# Minibinder mutations against a DUF6950 protein

The target is a DUF6950 domain-containing protein from Sphingomonadales.

Target sequence: MTLADRARATGTVIERFRDKPFAWDTTGNCIHLSHKQAKALKVKVPTVPKFRTPLGARKALKKMGFDTLEGLMDSMFPRIAPARMIVGDIGMVPGEAPFNALVVSVGGGKVVGWHGADLSRLQNIALSKADFVAAWAVGRLPL

Starting binder: MSELIKLSDLSESDRAFVEKYAKEKGFEILSVYAVDMEEDPGAKEIEFKSPSGKFEQMHMSNGKYYVLPIR

In silico complex, binder last:
């Protein structure tokens, strides 16, 4: 897959979610965004379990055998320094309990996700202005 | 890892294409990056600014490209 192919697949996923308000009881959340992103880059990932609340999502995660969302991400993708993200990679920024927020890299030192004061749609976030917890290479580096 | 490079570091054909694209759209070329991607070693990424102040990102390799709007 070329860089342009990654960018096209990523752009398609982002446009599907761009105008969705953040919600735990719809697909409009960072768990579903990240799942669709991984599938768009042809990575085999588990089906998203059903949940309607943040606590329900945490229970589902523990049932899958993981204590943290970071642990689940580590099981599917290699960890990288946030500065090494390219278009289509996934980052993690601080979020409200029980989870930190997952965001998608669009390249050029920018990520896209539900972040900040306006959760009615996806927001663009400069890499230099986010406090990254972690980042992962999606579909391009071995585990 | 993406590395900031100069527009003049692109091949003649890629630079000509990028400059033509920017001129046709009225865009400012802000940044050019060499993208560290093993599967696509010639990968480049160009950030543009529109006259309205919005940003777009061109992802290119070997004459193929995709522009991802960053609004």

All structures and effects described here are a structural model's predictions, unverified by experiment.

## E45Q and P69K

Binder E45 rests on target G107 and hydrogen-bonds to the G108 backbone, while binder P69 grazes target R18. Would the E45Q/P69K candidate be predicted to bind less well than the starting design?

No, it is predicted to bind better, and becomes the incumbent. Q45 and K69 keep their predecessors' contacts. Binder Y33 gains packing on target G108, though binder H59 loses its hydrogen bond to target V106. A neutral amide may sit more comfortably against backbone than a charge does, but either mutation could be responsible.

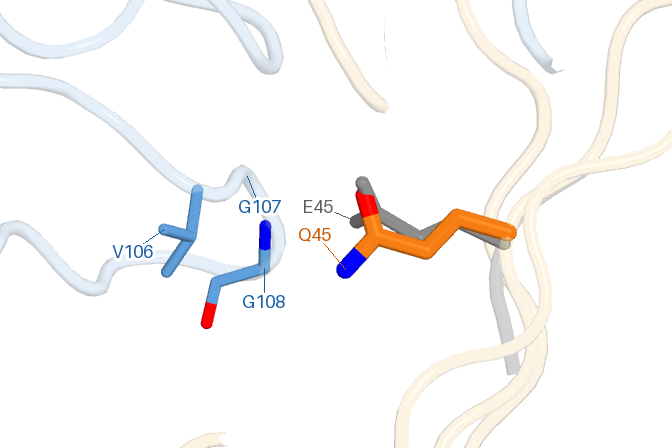
E45Q beside target V106, G107 and G108, with the old side chain gray, the new one orange and target residues blue. These views use one predicted model apiece and draw its polar contacts as dashes; the description keeps to bonds found in a majority of the models.

## M37F, Q45E, Y66L and L68Q

Binder M37 lies against target T2, L3, R6 and I86, and Q45 against target G107 and G108. Binder Y66 covers target A4, A7 and R8, and L68 meets target G11 and V106. What would you expect from M37F, Q45E, Y66L and L68Q together?

Expect much weaker binding, probably, so the incumbent stays. The model finds no reliable arrangement for the complex. Putting polar glutamine at the hydrophobic 68 contact is one of several plausible causes.

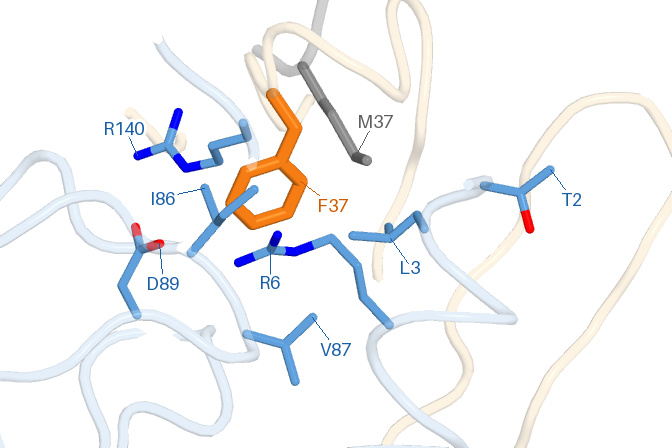
M37F, overlaid on the earlier pose, near target T2, L3, R6 and I86.

## D36E, E39D, K44M and K64F

Binder D36, E39 and K44 only brush the target, around R140 and L3, whereas binder K64 forms a salt bridge with target D5. What is the predicted net effect of D36E, E39D, K44M and K64F?

A large net loss in predicted binding, and the candidate is dropped. Its placement on the target is uncertain. Phenylalanine cannot form the salt bridge, but these mostly marginal contacts do not explain so large a fall.

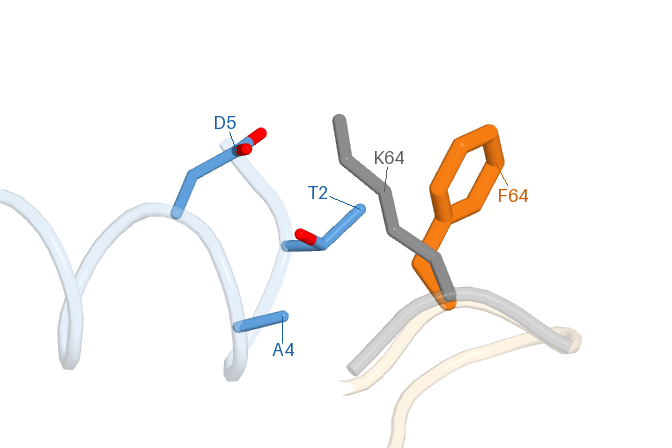
K64F, superimposed on the earlier pose, near target T2, A4 and D5.

## Y66D and L68Y

Binder Y66 and L68 share a strand and cover target A4, A7, R8, G11 and V106. Would Y66D with L68Y be predicted to bind less well than the incumbent?

Yes, far less well in the model, which cannot dock it convincingly. Aspartate probably covers the alanines poorly, and tyrosine may crowd the space leucine fills. Neither is kept.

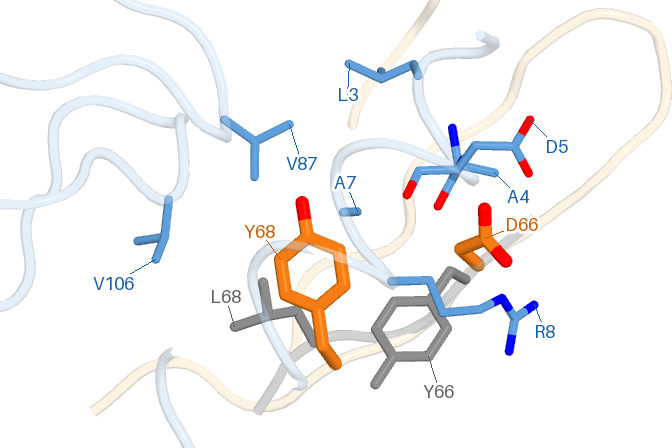
L68Y and Y66D, overlaid on the earlier pose, near target A4, A7, R8 and V106.

## E47Q and Y66L

Binder E47 pairs with the positive charge of target K110, and binder Y66 lies over target A4, A7 and R8. What would you expect if E47Q and Y66L were applied?

Expect much weaker binding, most likely, leaving the incumbent in place. Q47 trades the salt bridge for a hydrogen bond to the target G108 backbone. L66 holds target A7 and R8 but misses A4, and binder L68 slips off target G11. Losing the charge pair, the flat ring or both could account for this.

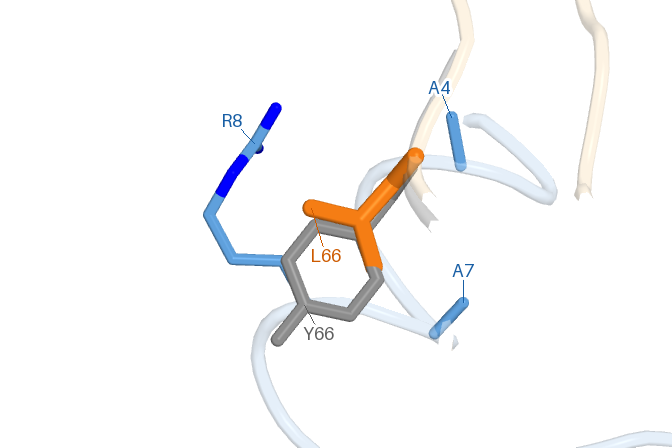
Y66L beside target A4, A7 and R8.

## M60Y, K64L and I70N

Binder M60 skims target L3, and binder K64 pairs with target D5. Binder I70 touches target V106 and bonds through its backbone to N124. What is the predicted net effect of M60Y, K64L and I70N?

No net effect is predicted, so the incumbent stands. Y60 remains marginal, L64 forfeits the salt bridge, and N70 packs on target N124. Binder E38 and E39 pick up target L141, which may compensate. The D5 salt bridge appears dispensable.

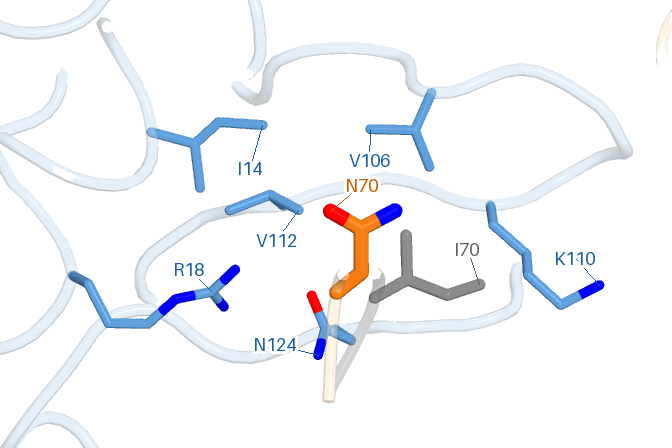
I70N near target V106, K110 and N124.

## V35I, A43R and Q45I

Binder V35 and A43 both press on target L3, with V35 also reaching I86. Binder Q45 lies along target G107 and G108. Would V35I, A43R and Q45I be predicted to weaken binding?

Yes, the predicted weakening is large, and the candidate is discarded. No dependable pose emerges. Larger side chains may not fit around target L3, and isoleucine lacks the hydrogen-bonding amide of Q45.

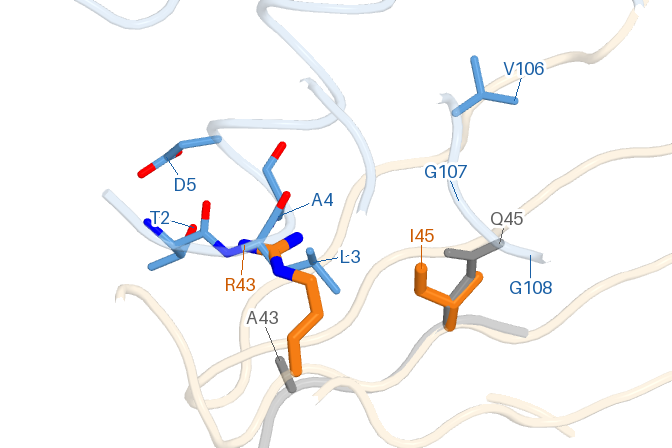
Q45I and A43R, placed on the earlier pose, near target L3, G107 and G108.

## Y66L and L68E

Binder Y66 covers the target helix at A4, A7 and R8, with binder L68 alongside on target G11 and V106. What would you expect from Y66L with L68E?

Expect far weaker binding, probably, and no change of incumbent. The model cannot settle on a complex. Burying glutamate against target V106 would be costly, though Y66L has also featured in other steep losses.

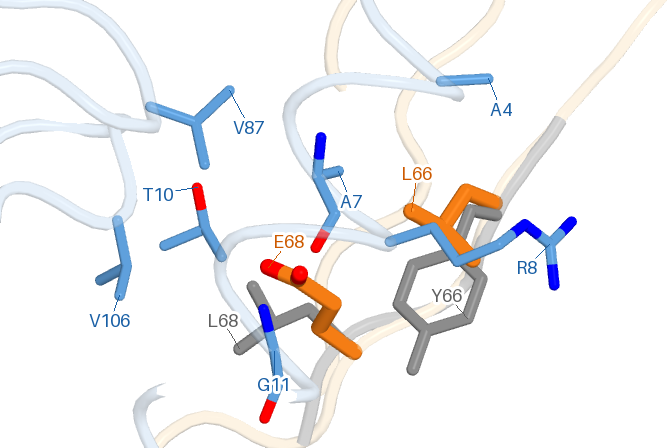
L68E and Y66L, overlaid on the earlier pose, near target A7, R8, G11 and V106.

## S31E, Q57N, H59F and Y66H

Binder S31 has no lasting target contact, while Q57 touches target V106 and hydrogen-bonds to the G107 backbone. Binder H59 sits among target L3, A7 and V87, and Y66 on target A4, A7 and R8. What is the predicted net effect of S31E, Q57N, H59F and Y66H?

A net gain in predicted binding, and all four carry forward. N57 bonds to the backbones of target V106 and G107, F59 and H66 preserve the old packing, and E31 stays clear. Binder E38 and E39 also reach target L141. Phenylalanine plausibly suits its nonpolar surroundings, and histidine keeps a flat ring at 66, but no single mutation can take the credit.

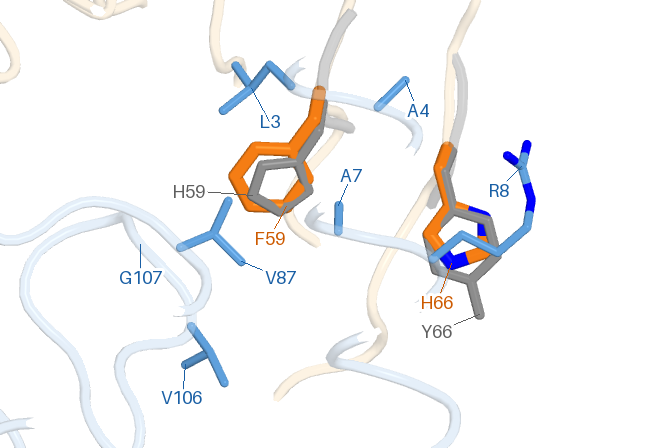
H59F and Y66H against target L3, A4, A7, R8 and V87.

## F17V, M37L and E39N

Binder F17 makes no steady target contact. In a binder loop, M37 meets target T2, L3, R6 and I86, and E39 meets target R140 and L141. Would F17V, M37L and E39N be predicted to bind less well than the incumbent?

No, this candidate is predicted to bind better, and takes over. L37 exchanges target I86 for R140, while V17 and N39 have no lasting contacts. Binder E38 replaces E39 in bonding to the target L141 backbone, and binder M1 forms a backbone hydrogen bond with target L143. The loop may be better seated against the target's C-terminal tail.

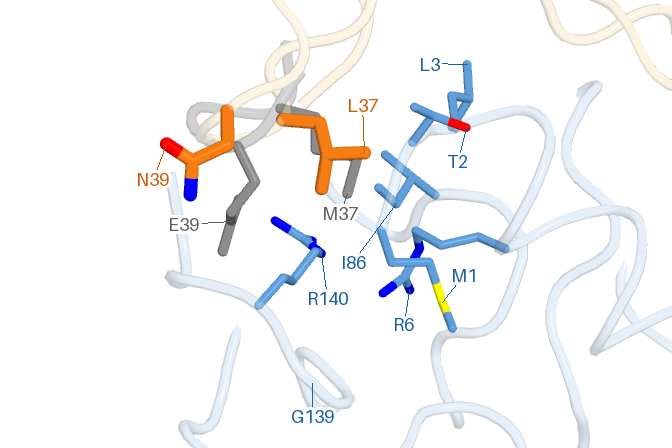
M37L and E39N near target T2, L3, R6, I86 and R140.

## Q45L, F55K, L68F and K69Q

Binder Q45 rests on target G107, and binder L68 on target A7 and V106. Binder F55 and K69 graze target K110 and R18, respectively. What would you expect from Q45L, F55K, L68F and K69Q?

Expect much weaker binding, in all likelihood, so none is retained. The binder has no trustworthy placement. Phenylalanine may be too bulky at 68, and K55 could repel target K110.

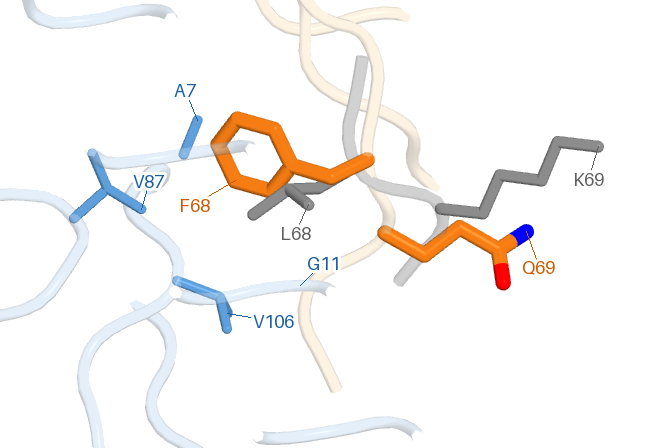
L68F and K69Q, superimposed on the earlier pose, near target A7, G11 and V106.

## L37D, E38D and F59L

Binder L37 contacts target T2, L3, R6 and R140, and E38 holds target R140 and L141. Binder F59 touches target L3, A7, V87 and G107. What is the predicted net effect of L37D, E38D and F59L?

No net effect on predicted binding, and the incumbent remains. D37 packs only on target I86 and D38 disengages, but L59 keeps target L3, A7 and V87. Binder E47 regains its salt bridge with target K110, and binder Q45 bonds to the target V106 backbone, perhaps offsetting the loop's losses.

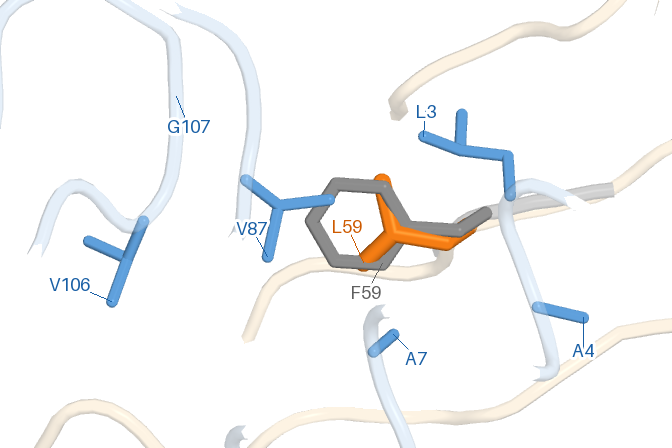
F59L among target L3, A7, V87 and G107.

## M1F, Q45Y, N57I and H66Y

Binder M1 bonds to the target L143 backbone, and binder Q45 and N57 face the target's V106–G107 stretch. Binder H66 covers target A4, A7 and R8. Would M1F, Q45Y, N57I and H66Y be predicted to lower binding?

Yes, predicted binding falls, and the candidate is set aside. F1 moves to target R84, Y45 shifts to target G108, and Y66 misses target A4. I57 packs on target G107, but its side chain cannot replace the asparagine's hydrogen bonds, a likely contributor.

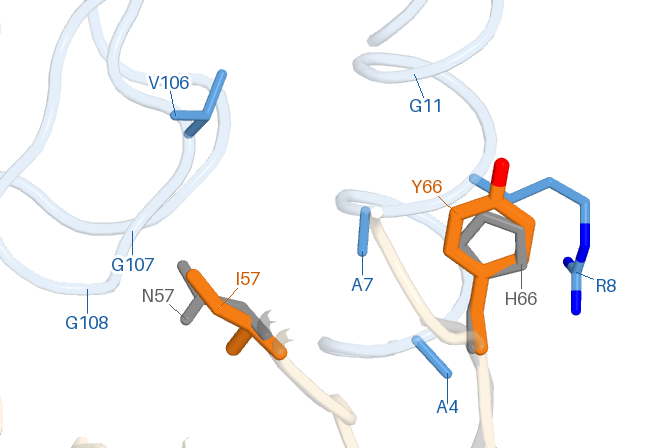
H66Y and N57I near target A7, R8, V106 and G107.

## M60L, Y65A and K69Y

Binder M60, Y65 and K69 lie at the fringe, brushing target L3, A4, R8 and R18 between them. What would you expect from M60L, Y65A and K69Y?

Expect weaker binding, probably, with the incumbent unchanged. The new residues are just as peripheral, yet binder N57 loses its hydrogen bonds to target V106 and G107. The effect may be indirect, for instance if removing the Y65 ring unsettles the binder's sheet.

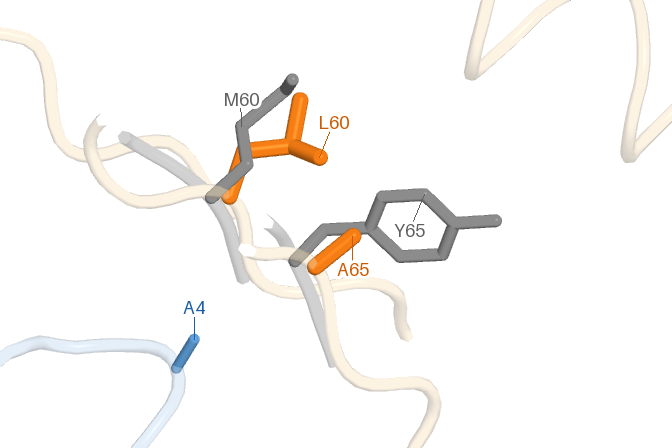
Y65A and M60L near target A4.

## E38I, N57I, F59W and I70P

Binder E38 and N57 hydrogen-bond to the target backbone, at L141 and at V106 and G107, respectively. Binder F59 nestles among target L3, A7 and V87, and I70 meets target V106, K110 and N124. What is the predicted net effect of E38I, N57I, F59W and I70P?

A large predicted loss, with no credible pose, so the candidate goes no further. The isoleucines remove polar groups, tryptophan may overfill its site, and proline lacks a backbone NH. Any of these could matter.

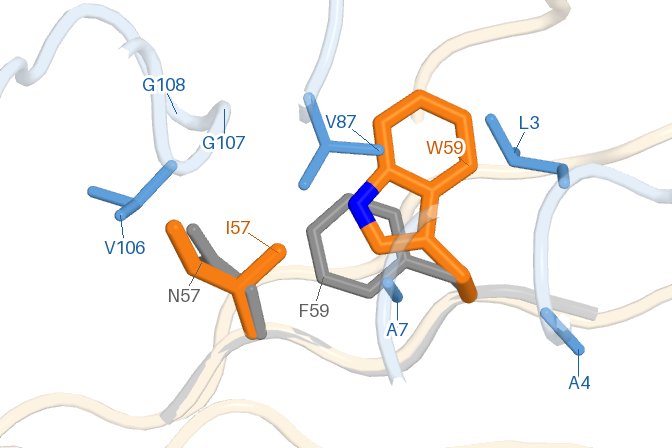
F59W and N57I, overlaid on the earlier pose, near target L3, A7, V87, V106 and G107.

## D36S and E38D

Binder D36 skims target I86, R140 and L143, while E38 packs on target R140 and L141 and bonds to the L141 backbone. Would D36S with E38D be predicted to bind less well than the incumbent?

No, about as well by prediction, and the incumbent holds. S36 packs on target L143, and D38 reproduces the contacts of E38. The shorter acid seems able to reach here.

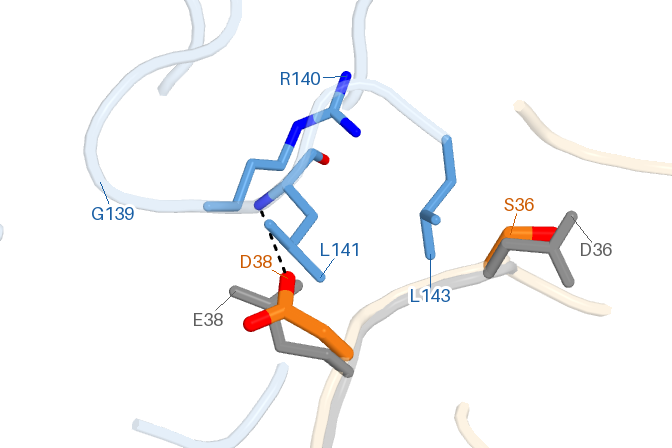
E38D and D36S beside target R140, L141 and L143.

## L37E and K44I

Binder L37 sits against target T2, L3, R6 and R140, and binder K44 just reaches target L3. What would you expect from L37E with K44I?

Expect weaker binding, most likely, so neither is adopted. E37 touches target I86 and gains a salt bridge with R140, but leaves T2, L3 and R6. I44 stays marginal, and binder E38 and M1 release the target's tail. The salt bridge apparently does not repay these losses. Since aspartate at 37 was tolerated in other company, charge alone is an unlikely explanation.

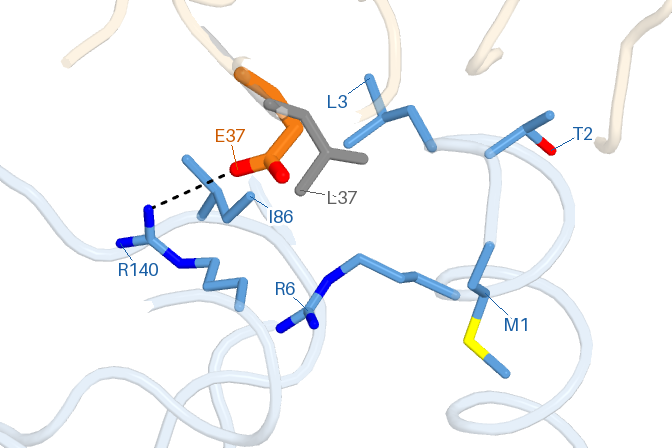
L37E near target T2, L3, R6, I86 and R140.

## D36Y and F55Y

Binder D36 grazes target I86, R140 and L143, and binder F55 grazes target K110. What is the predicted net effect of D36Y and F55Y?

No net effect is predicted, and the incumbent is kept. Y36 only brushes target L143, and Y55 target K110, probably too lightly to matter.

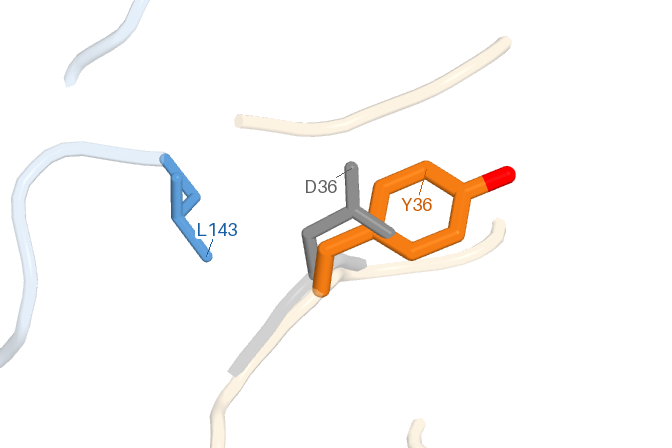
D36Y beside target L143.

## The resulting design and what the target favors

The best design is the F17V/M37L/E39N candidate, which also carries S31E, E45Q, Q57N, H59F, Y66H and P69K. It is predicted to bind far better than the starting design, with a confidently modelled interface.

Final binder: MSELIKLSDLSESDRAVVEKYAKEKGFEILEVYAVDLENDPGAKQIEFKSPSGKFENMFMSNGKYHVLKIR

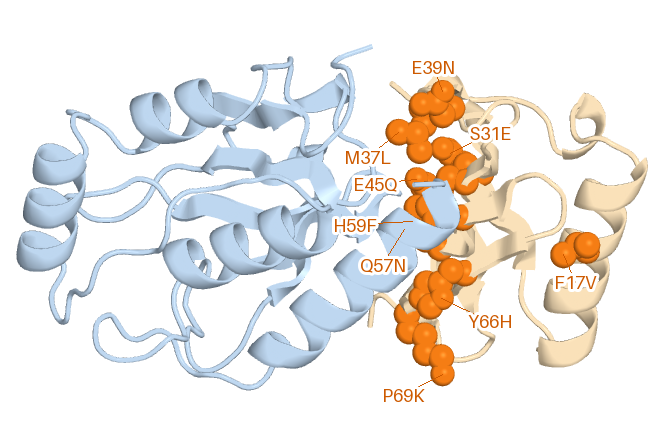
The final complex, with the target pale blue, the binder pale orange and side chains that differ from the start as orange spheres.

Because mutations came in groups, preferences at single positions are inferences. The predictions favor closely fitted nonpolar contacts over target L3, A7, I86, V87 and V106. On the binder, that means small V35 and A43, phenylalanine or leucine at 59, and leucine at 68. Position 66 appears to need a flat ring, histidine or tyrosine, over target A4, A7 and R8.

Along the target's V106–G108 backbone, the predictions favor neutral amides at binder 45 and 57, with E47 nearby and able to pair with target K110. Toward the target's tail, they favor leucine at binder 37 and an acid at 38, although both positions have some latitude. Binder 36 and 70 also tolerate some change.

The predictions argue against replacing binder L68 with polar or aromatic residues, putting leucine or aspartate at 66, or placing hydrophobic side chains at 45 and 57. Extra bulk at 35, 37 and 43, and tryptophan at 59, are also suspect. Even fringe positions call for care, since changing them can disturb modelled contacts elsewhere.